# Minibinder variants against ribosome-binding factor A

The starting design was a 70-residue minibinder that set two strands and a helix against ribosome-binding factor A from an unclassified Elusimicrobiota bacterium.

Target: MSELRAVRISDILRKKIFEIFTRYLRDDMGFTTITEIKLTPDMRCATVFYSVLGTEEDKKKTSKVLYEARPFINSQIGRTLHIKFPPVVRFEYDDTPERATKVLELLNQIEEEKLEHTPELPEEPRRNKKRSKKSKK

Starting design: GRPLRAFRFLFEMRLKSGKVIRVIAVKRSRLSDEEMERLARREFGEYARRFARYLGVDPEDVEWRVRLIR

Predicted starting complex, target first:
């Protein structure tokens, strides 16, 4: 039952890696997001899943930046976490949107031929910004 | 020209179930804040549609937003 500890460490890692992306990396990179952090049960290895928005060139550029920065990132993590064995960070690209696109395209083709469409679409962000925040917890 | 700056964005997507997915993204660019927000809205709009499809949710049934943060 160390789920709370793993969640806490993941949150600290996410914040620190975000800080490093913002303050310490000097290279141009694509829009980079951290989609998930998985820790091994012994918390000695952290796999940071990331995604890059935009072109394949943006993805390649970002991948190179992260690969080259990995030793620096791990040094910074070690200085930030006050635990006996800080996790070693590795980066894995998350191609989740591409996988989802392939699956949904197949399913949508079958379903949409049968439905009479009455849209209750989400509005554009500028129209729903206040109500959307309060309607769900 | 303008200096190369880091831009931090918060993306939020709300599912029909009520679950909120929150993602922070960083990009470095020489664009102005206004230009960068336009680019981010486009890119995260495409991301939102893809992510919804990955989750098995109709992209038209999600609400999302993106904003520049400090």
């Amino acid at each position: 039952m160390s789920e709370l500890r793993a969640v806490r460490i993941s949150d600290i890692l996410r914040k620190k890696i975000f800080e490093i992306f913002t303050r310490y990396l000097r290279d141009d990179m694509g829009f980079t997001t951290i989609t998930e952090i998985k820790l091994t049960p012994d918390m000695r290895c952290a796999t940071v899943f990331y995604s890059v928005l935009g072109t394949e060139e943006d993805k390649k550029k970002t991948s190179k930046v992260l690969y080259e920065a990995r030793p620096f990132i791990n040094s910074q993590i070690g200085r930030t976490l006050h635990i006996k064995f800080p996790p070693v960070v590795r980066f894995e690209y998350d191609d989740t949107p591409e996988r989802a696109t392939k699956v949904l395209e197949l399913l949508n083709q079958i379903e949409e031929e049968k439905l009479e469409h009455t849209p209750e679409l989400p509005e554009e962000p500028r129209r729903n910004k206040k109500r959307s925040k309060k309607s769900k917890k | 020209g303008r200096p190369l700056r880091a831009f931090r964005f918060l993306f939020e997507m709300r599912l029909k179930s009520g679950k909120v997915i929150r993602v922070i993204a960083v990009k470095r660019s020489r664009l102005s804040d206004e230009e960068m927000e336009r680019l981010a809205r486009r890119e995260f709009g495409e991301y939102a549609r893809r992510f919804a499809r990955y989750l098995g949710v109709d992209p038209e049934d999600v609400e999302w937003r993106v904003r520049l943060i400090r």

The binder's second strand ran alongside the target strand carrying T32 and T33. Binder residues F9, K27, M36, L39, A40, E43 and F44 surrounded target F31, which sits in a loop, and the binder helix continued past target L53 to the region around P97. All structures and effects here were computed rather than measured, with each effect taken from a comparison of predicted interfaces.

## Step 1: Y54F

Y54F was predicted to leave the stability of the complex about the same and was not kept. In the binder helix, tyrosine had touched target T96 and A100. Phenylalanine, which lacks the hydroxyl, met P97 and E98 in a shifted pose. Binder L4 also reached target D28, and binder R28 gained a backbone hydrogen bond with target M29, without clear benefit.

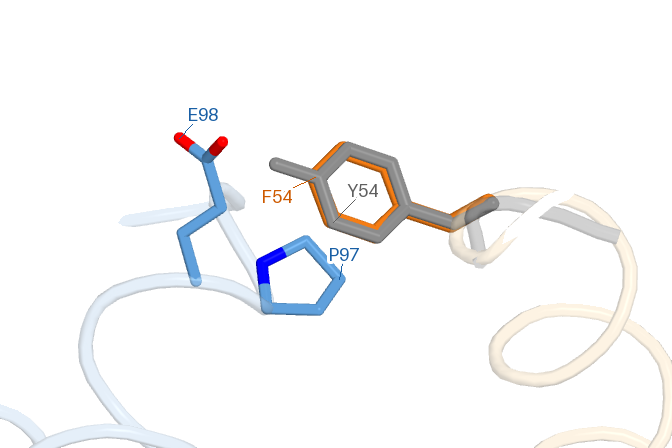
Y54F near target P97 and E98, with the old side chain gray, the new one orange and target residues blue. Dashes in these pictures mark polar contacts in a single prediction; the text follows the consensus of the predictions, so the two can differ.

## Step 2: K27L

K27L was predicted to destabilize the complex and was dropped. This second-strand lysine had hydrogen-bonded to the backbone of target M29 and rested against G30 and F31. A leucine side chain cannot donate a hydrogen bond, which may explain the result, although the variant could not be placed reliably.

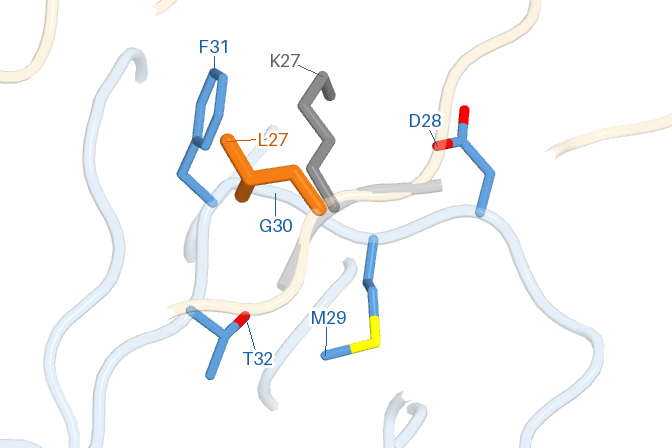
K27L laid onto the earlier pose, beside target M29, G30 and F31.

## Step 3: R50Y

Predicted stability hardly changed with R50Y, so the starting design stayed. Both side chains lay against target P97 from the binder helix, suggesting that a ring served about as well as arginine's long stem. The pose shifted, and new contacts from binder L4 and R28 to the target's D27–M29 loop brought no net gain.

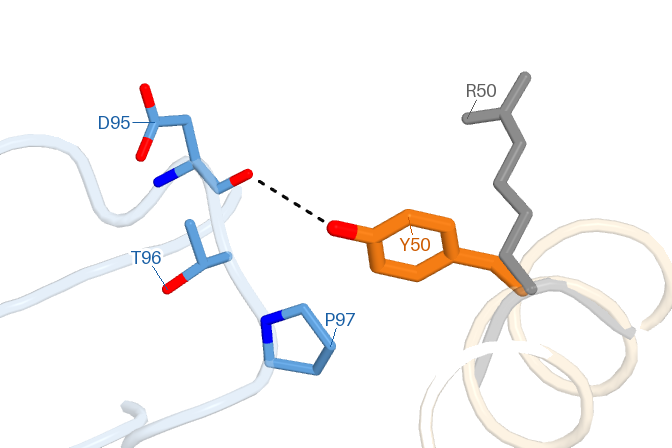
R50Y with target D95, T96 and P97.

## Step 4: R53L

R53L was roughly neutral for predicted stability and was set aside. Arginine in the binder helix had touched target L104, whereas leucine found no consistent partner as the pose moved. That contact apparently contributed little.

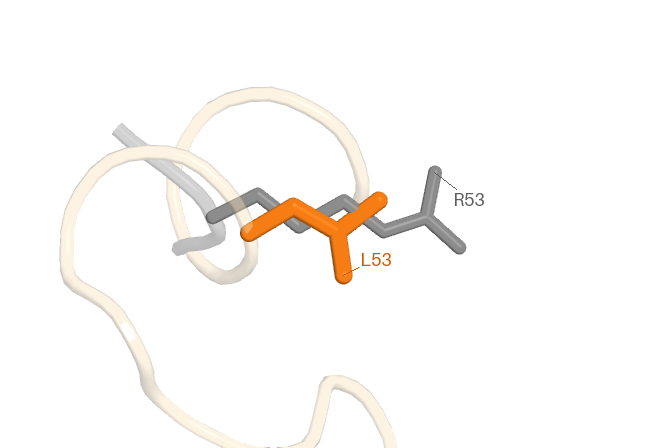
R53L, with no target residue near enough to be drawn.

## Step 5: V26R

V26R destabilized the modelled complex and was rejected. The second-strand valine had nestled against target F18 and F21 while its backbone hydrogen-bonded with that of T32. The variant's placement was uncertain, but a long, charged side chain probably suited this aromatic patch poorly.

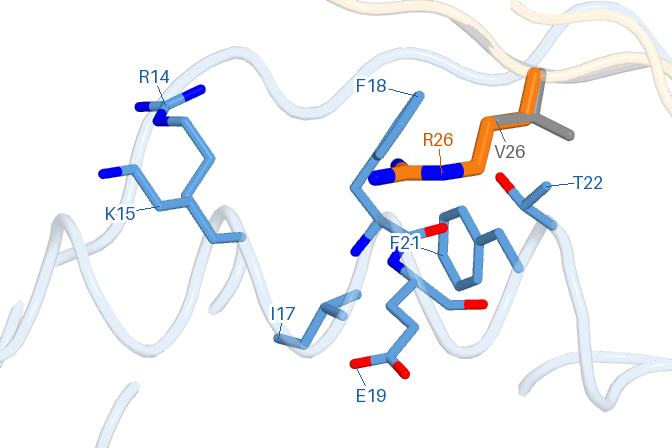
V26R laid onto the earlier pose, near target F18, F21 and T22.

## Step 6: I24E

I24E was predicted to stabilize the complex and gave the best design so far. Glutamate kept isoleucine's contact with target F18, and this second-strand position gained a backbone hydrogen bond to target T33. The pose shifted, and binder L4 met target D28. The benefit may have come from better alignment of the strands rather than from the charge itself.

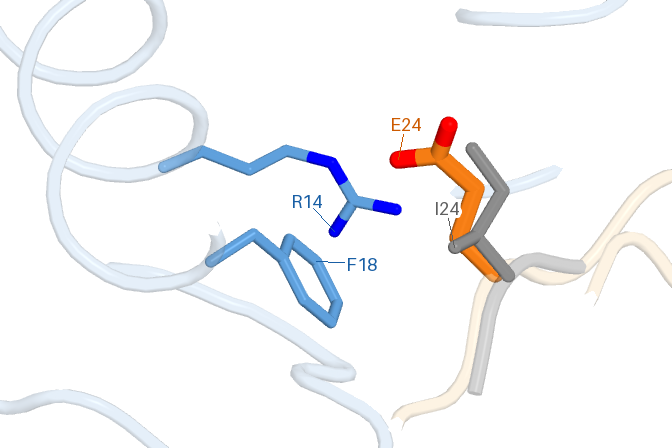
I24E with target R14 and F18.

## Step 7: Y47H

Added to the I24E design, Y47H was predicted to destabilize the complex and was not kept. Either ring at this helix position touched target L53, and the altered pose brought binder Y54 against target T96. Histidine is smaller and more polar than tyrosine, so it may have covered the leucine less effectively.

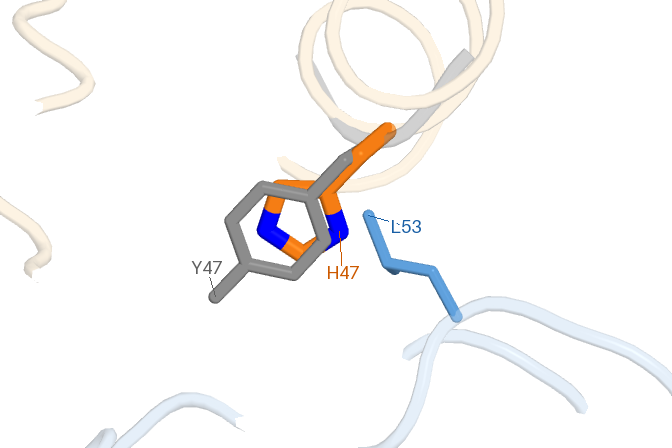
Y47H beside target L53.

## Step 8: A40F

A large predicted destabilization followed A40F, which was discarded. The small helix alanine had sat directly against target F31. No reliable arrangement emerged for the variant, and a likely reason is that the added ring claimed space that F31 needed.

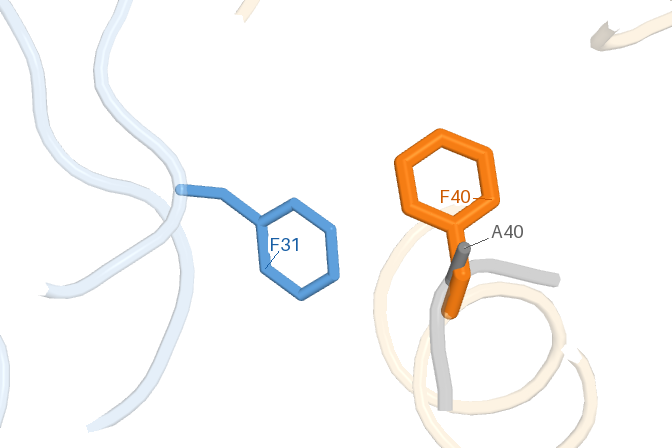
A40F laid onto the earlier pose, beside target F31.

## Step 9: F9Y

F9Y was predicted to destabilize the complex severely and was dropped. From the first strand, phenylalanine had lined the pocket around target F31. Tyrosine adds only a hydroxyl, which may have been crowded or buried without a partner, though the variant's position was too uncertain to tell.

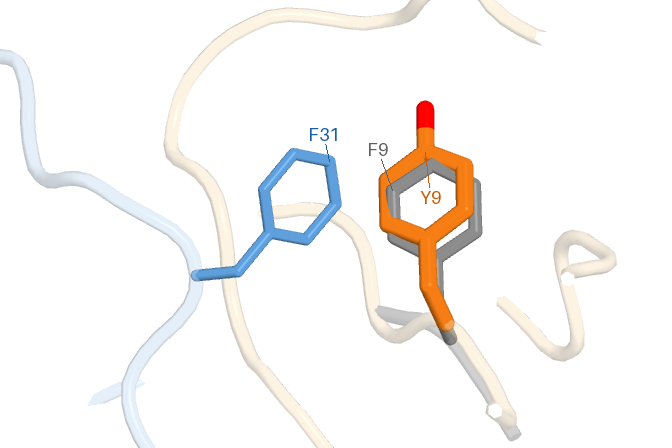
F9Y beside target F31.

## Step 10: R28K

With R28K, predicted stability stayed about level, and the best design so far was unchanged. This second-strand arginine had hydrogen-bonded to the backbones of target F21, T22, L25 and D27. In a shifted pose, lysine lost contact with target R26, D27 and D28 but kept the other bonds, including a backbone pairing with M29. Another long, positive donor seemed able to do most of the job.

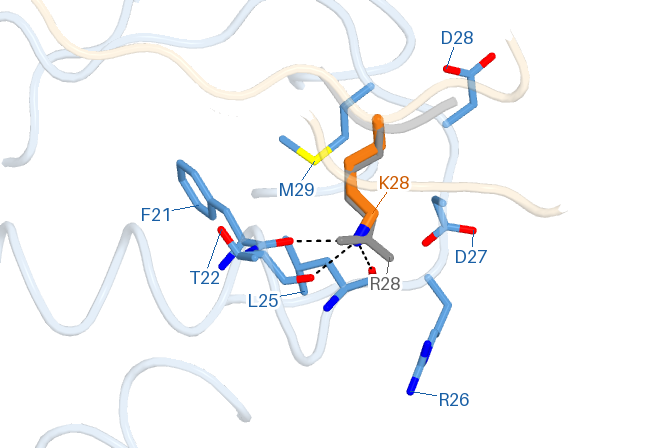
R28K with target F21, T22 and the L25–M29 loop.

## Step 11: S29G

S29G was predicted to stabilize the complex greatly and was carried forward with I24E. Serine and glycine at this second-strand position both only grazed target D28, so the contacts do not explain the gain. Glycine allows backbone angles that other residues disfavor, which may have let the binder settle into its new pose.

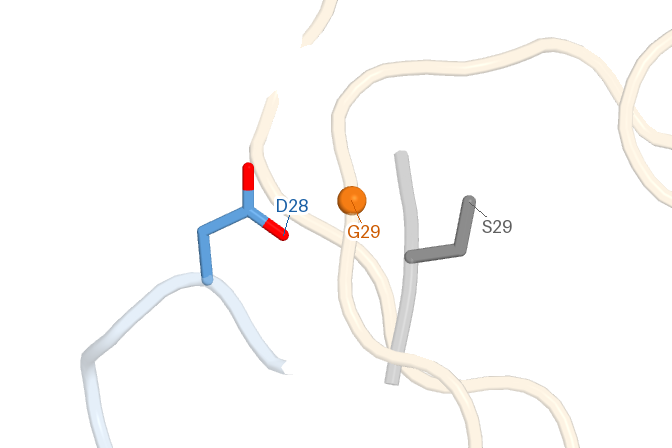
S29G near target D28.

## Step 12: F51D

F51D lowered the predicted stability of the complex and was rejected. In the best design so far, this helix phenylalanine lay against target P97 and T101. Aspartate merely brushed R99 after the pose moved, and proximity to that positive residue apparently did not make up for the lost nonpolar contact.

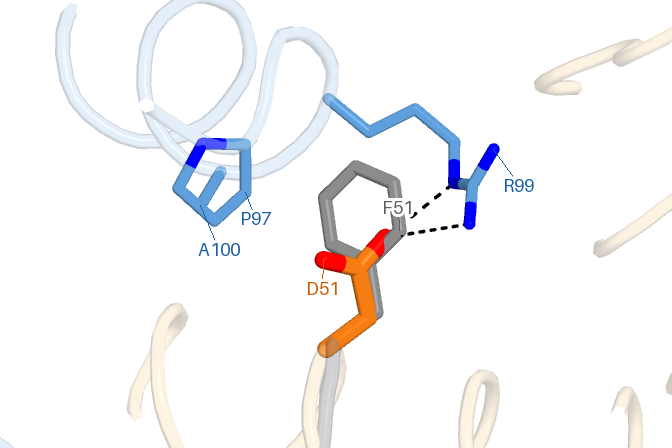
F51D with target P97, R99 and A100.

## Step 13: R50P

R50P strongly destabilized the modelled complex and was not kept. Neither residue held a consistent target contact here, but the pose changed and binder Y54 lost touch with target E98. Since tyrosine had been tolerated at this position earlier, the likely cause was proline distorting the binder helix.

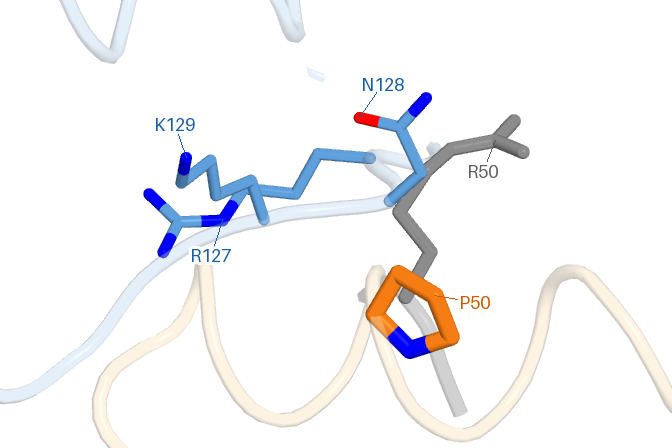
R50P with target R127, N128 and K129.

## Step 14: M36A

M36A was predicted to stabilize the complex, and it joined I24E and S29G. The helix methionine had pressed against target F31, which alanine scarcely reached, and binder F44 also lost its contact with F31. These losses do not explain an improvement, although removing bulk may have allowed a more comfortable fit as the pose shifted.

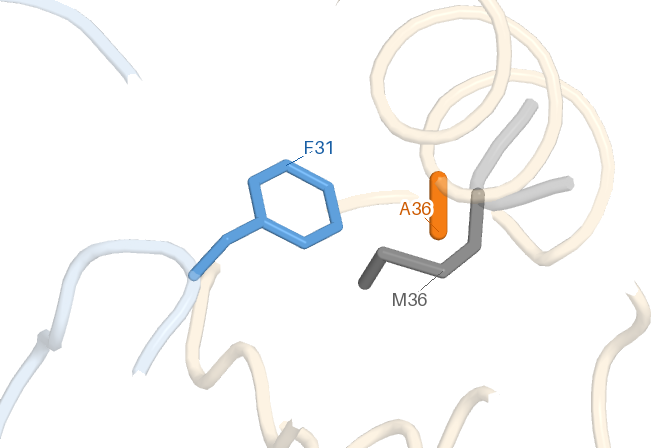
M36A beside target F31.

## Step 15: Y54F

Made in the updated design, Y54F again had little effect on predicted stability and was left out. Both rings lay against target E98, R99 and K102, suggesting that the hydroxyl was dispensable. The shifted pose added a contact between binder L15 and target E105 and a salt bridge between binder K19 and target E112, with no overall advantage.

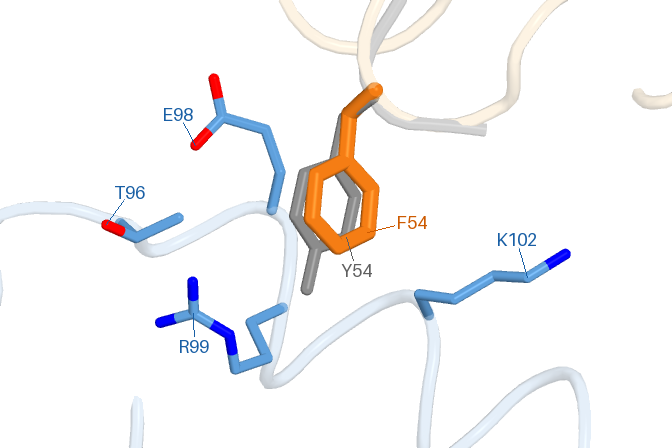
Y54F with target T96, E98, R99 and K102.

## Step 16: A25S

A25S left the modelled complex about as stable as before and was not adopted. The second-strand alanine had only skimmed target F18, T32 and T33, while serine hydrogen-bonded to the backbone of T32. That bond may have just repaid the cost of taking a hydroxyl out of water.

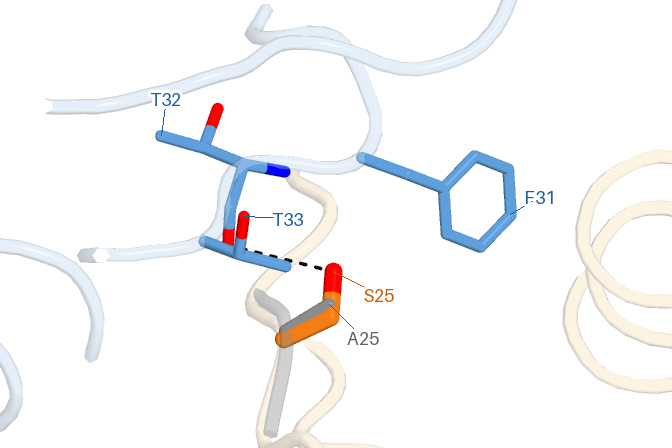
A25S with target F31, T32 and T33.

## The final design

The best design overall carried I24E, S29G and M36A. Its interface was modelled with confidence, and its complex was predicted to be far more stable than the starting one.

Final design: GRPLRAFRFLFEMRLKSGKVIRVEAVKRGRLSDEEAERLARREFGEYARRFARYLGVDPEDVEWRVRLIR

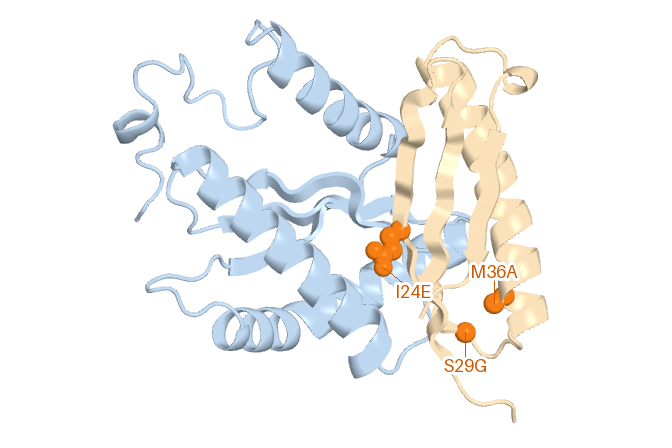
The whole final complex, with the target pale blue, the binder pale orange and the edits I24E, S29G and M36A as orange spheres.

## What this target wants from a binder

The predictions favored a largely nonpolar pocket with room for target F31, lined by binder F9, L39 and A40 together with K27 and E43. Alanine was preferred to a larger residue at binder positions 36 and 40, and phenylalanine to tyrosine at 9.

Along the binder's second strand, they favored a compact hydrophobic residue at 26 against target F18 and F21, and long, positive hydrogen-bond donors at 27 and 28 for the target backbone. Glutamate at 24 and glycine at 29 were also preferred, possibly for how they positioned the strand.

On the binder helix, the models favored large aromatic rings at 47 and 51, facing target L53, E98 and T101, and accepted either tyrosine or phenylalanine at 54. They argued against leucine at binder position 27, arginine at 26, histidine at 47 and aspartate at 51, and most strongly against bulk at 40, a hydroxyl on the ring at 9 and proline at 50.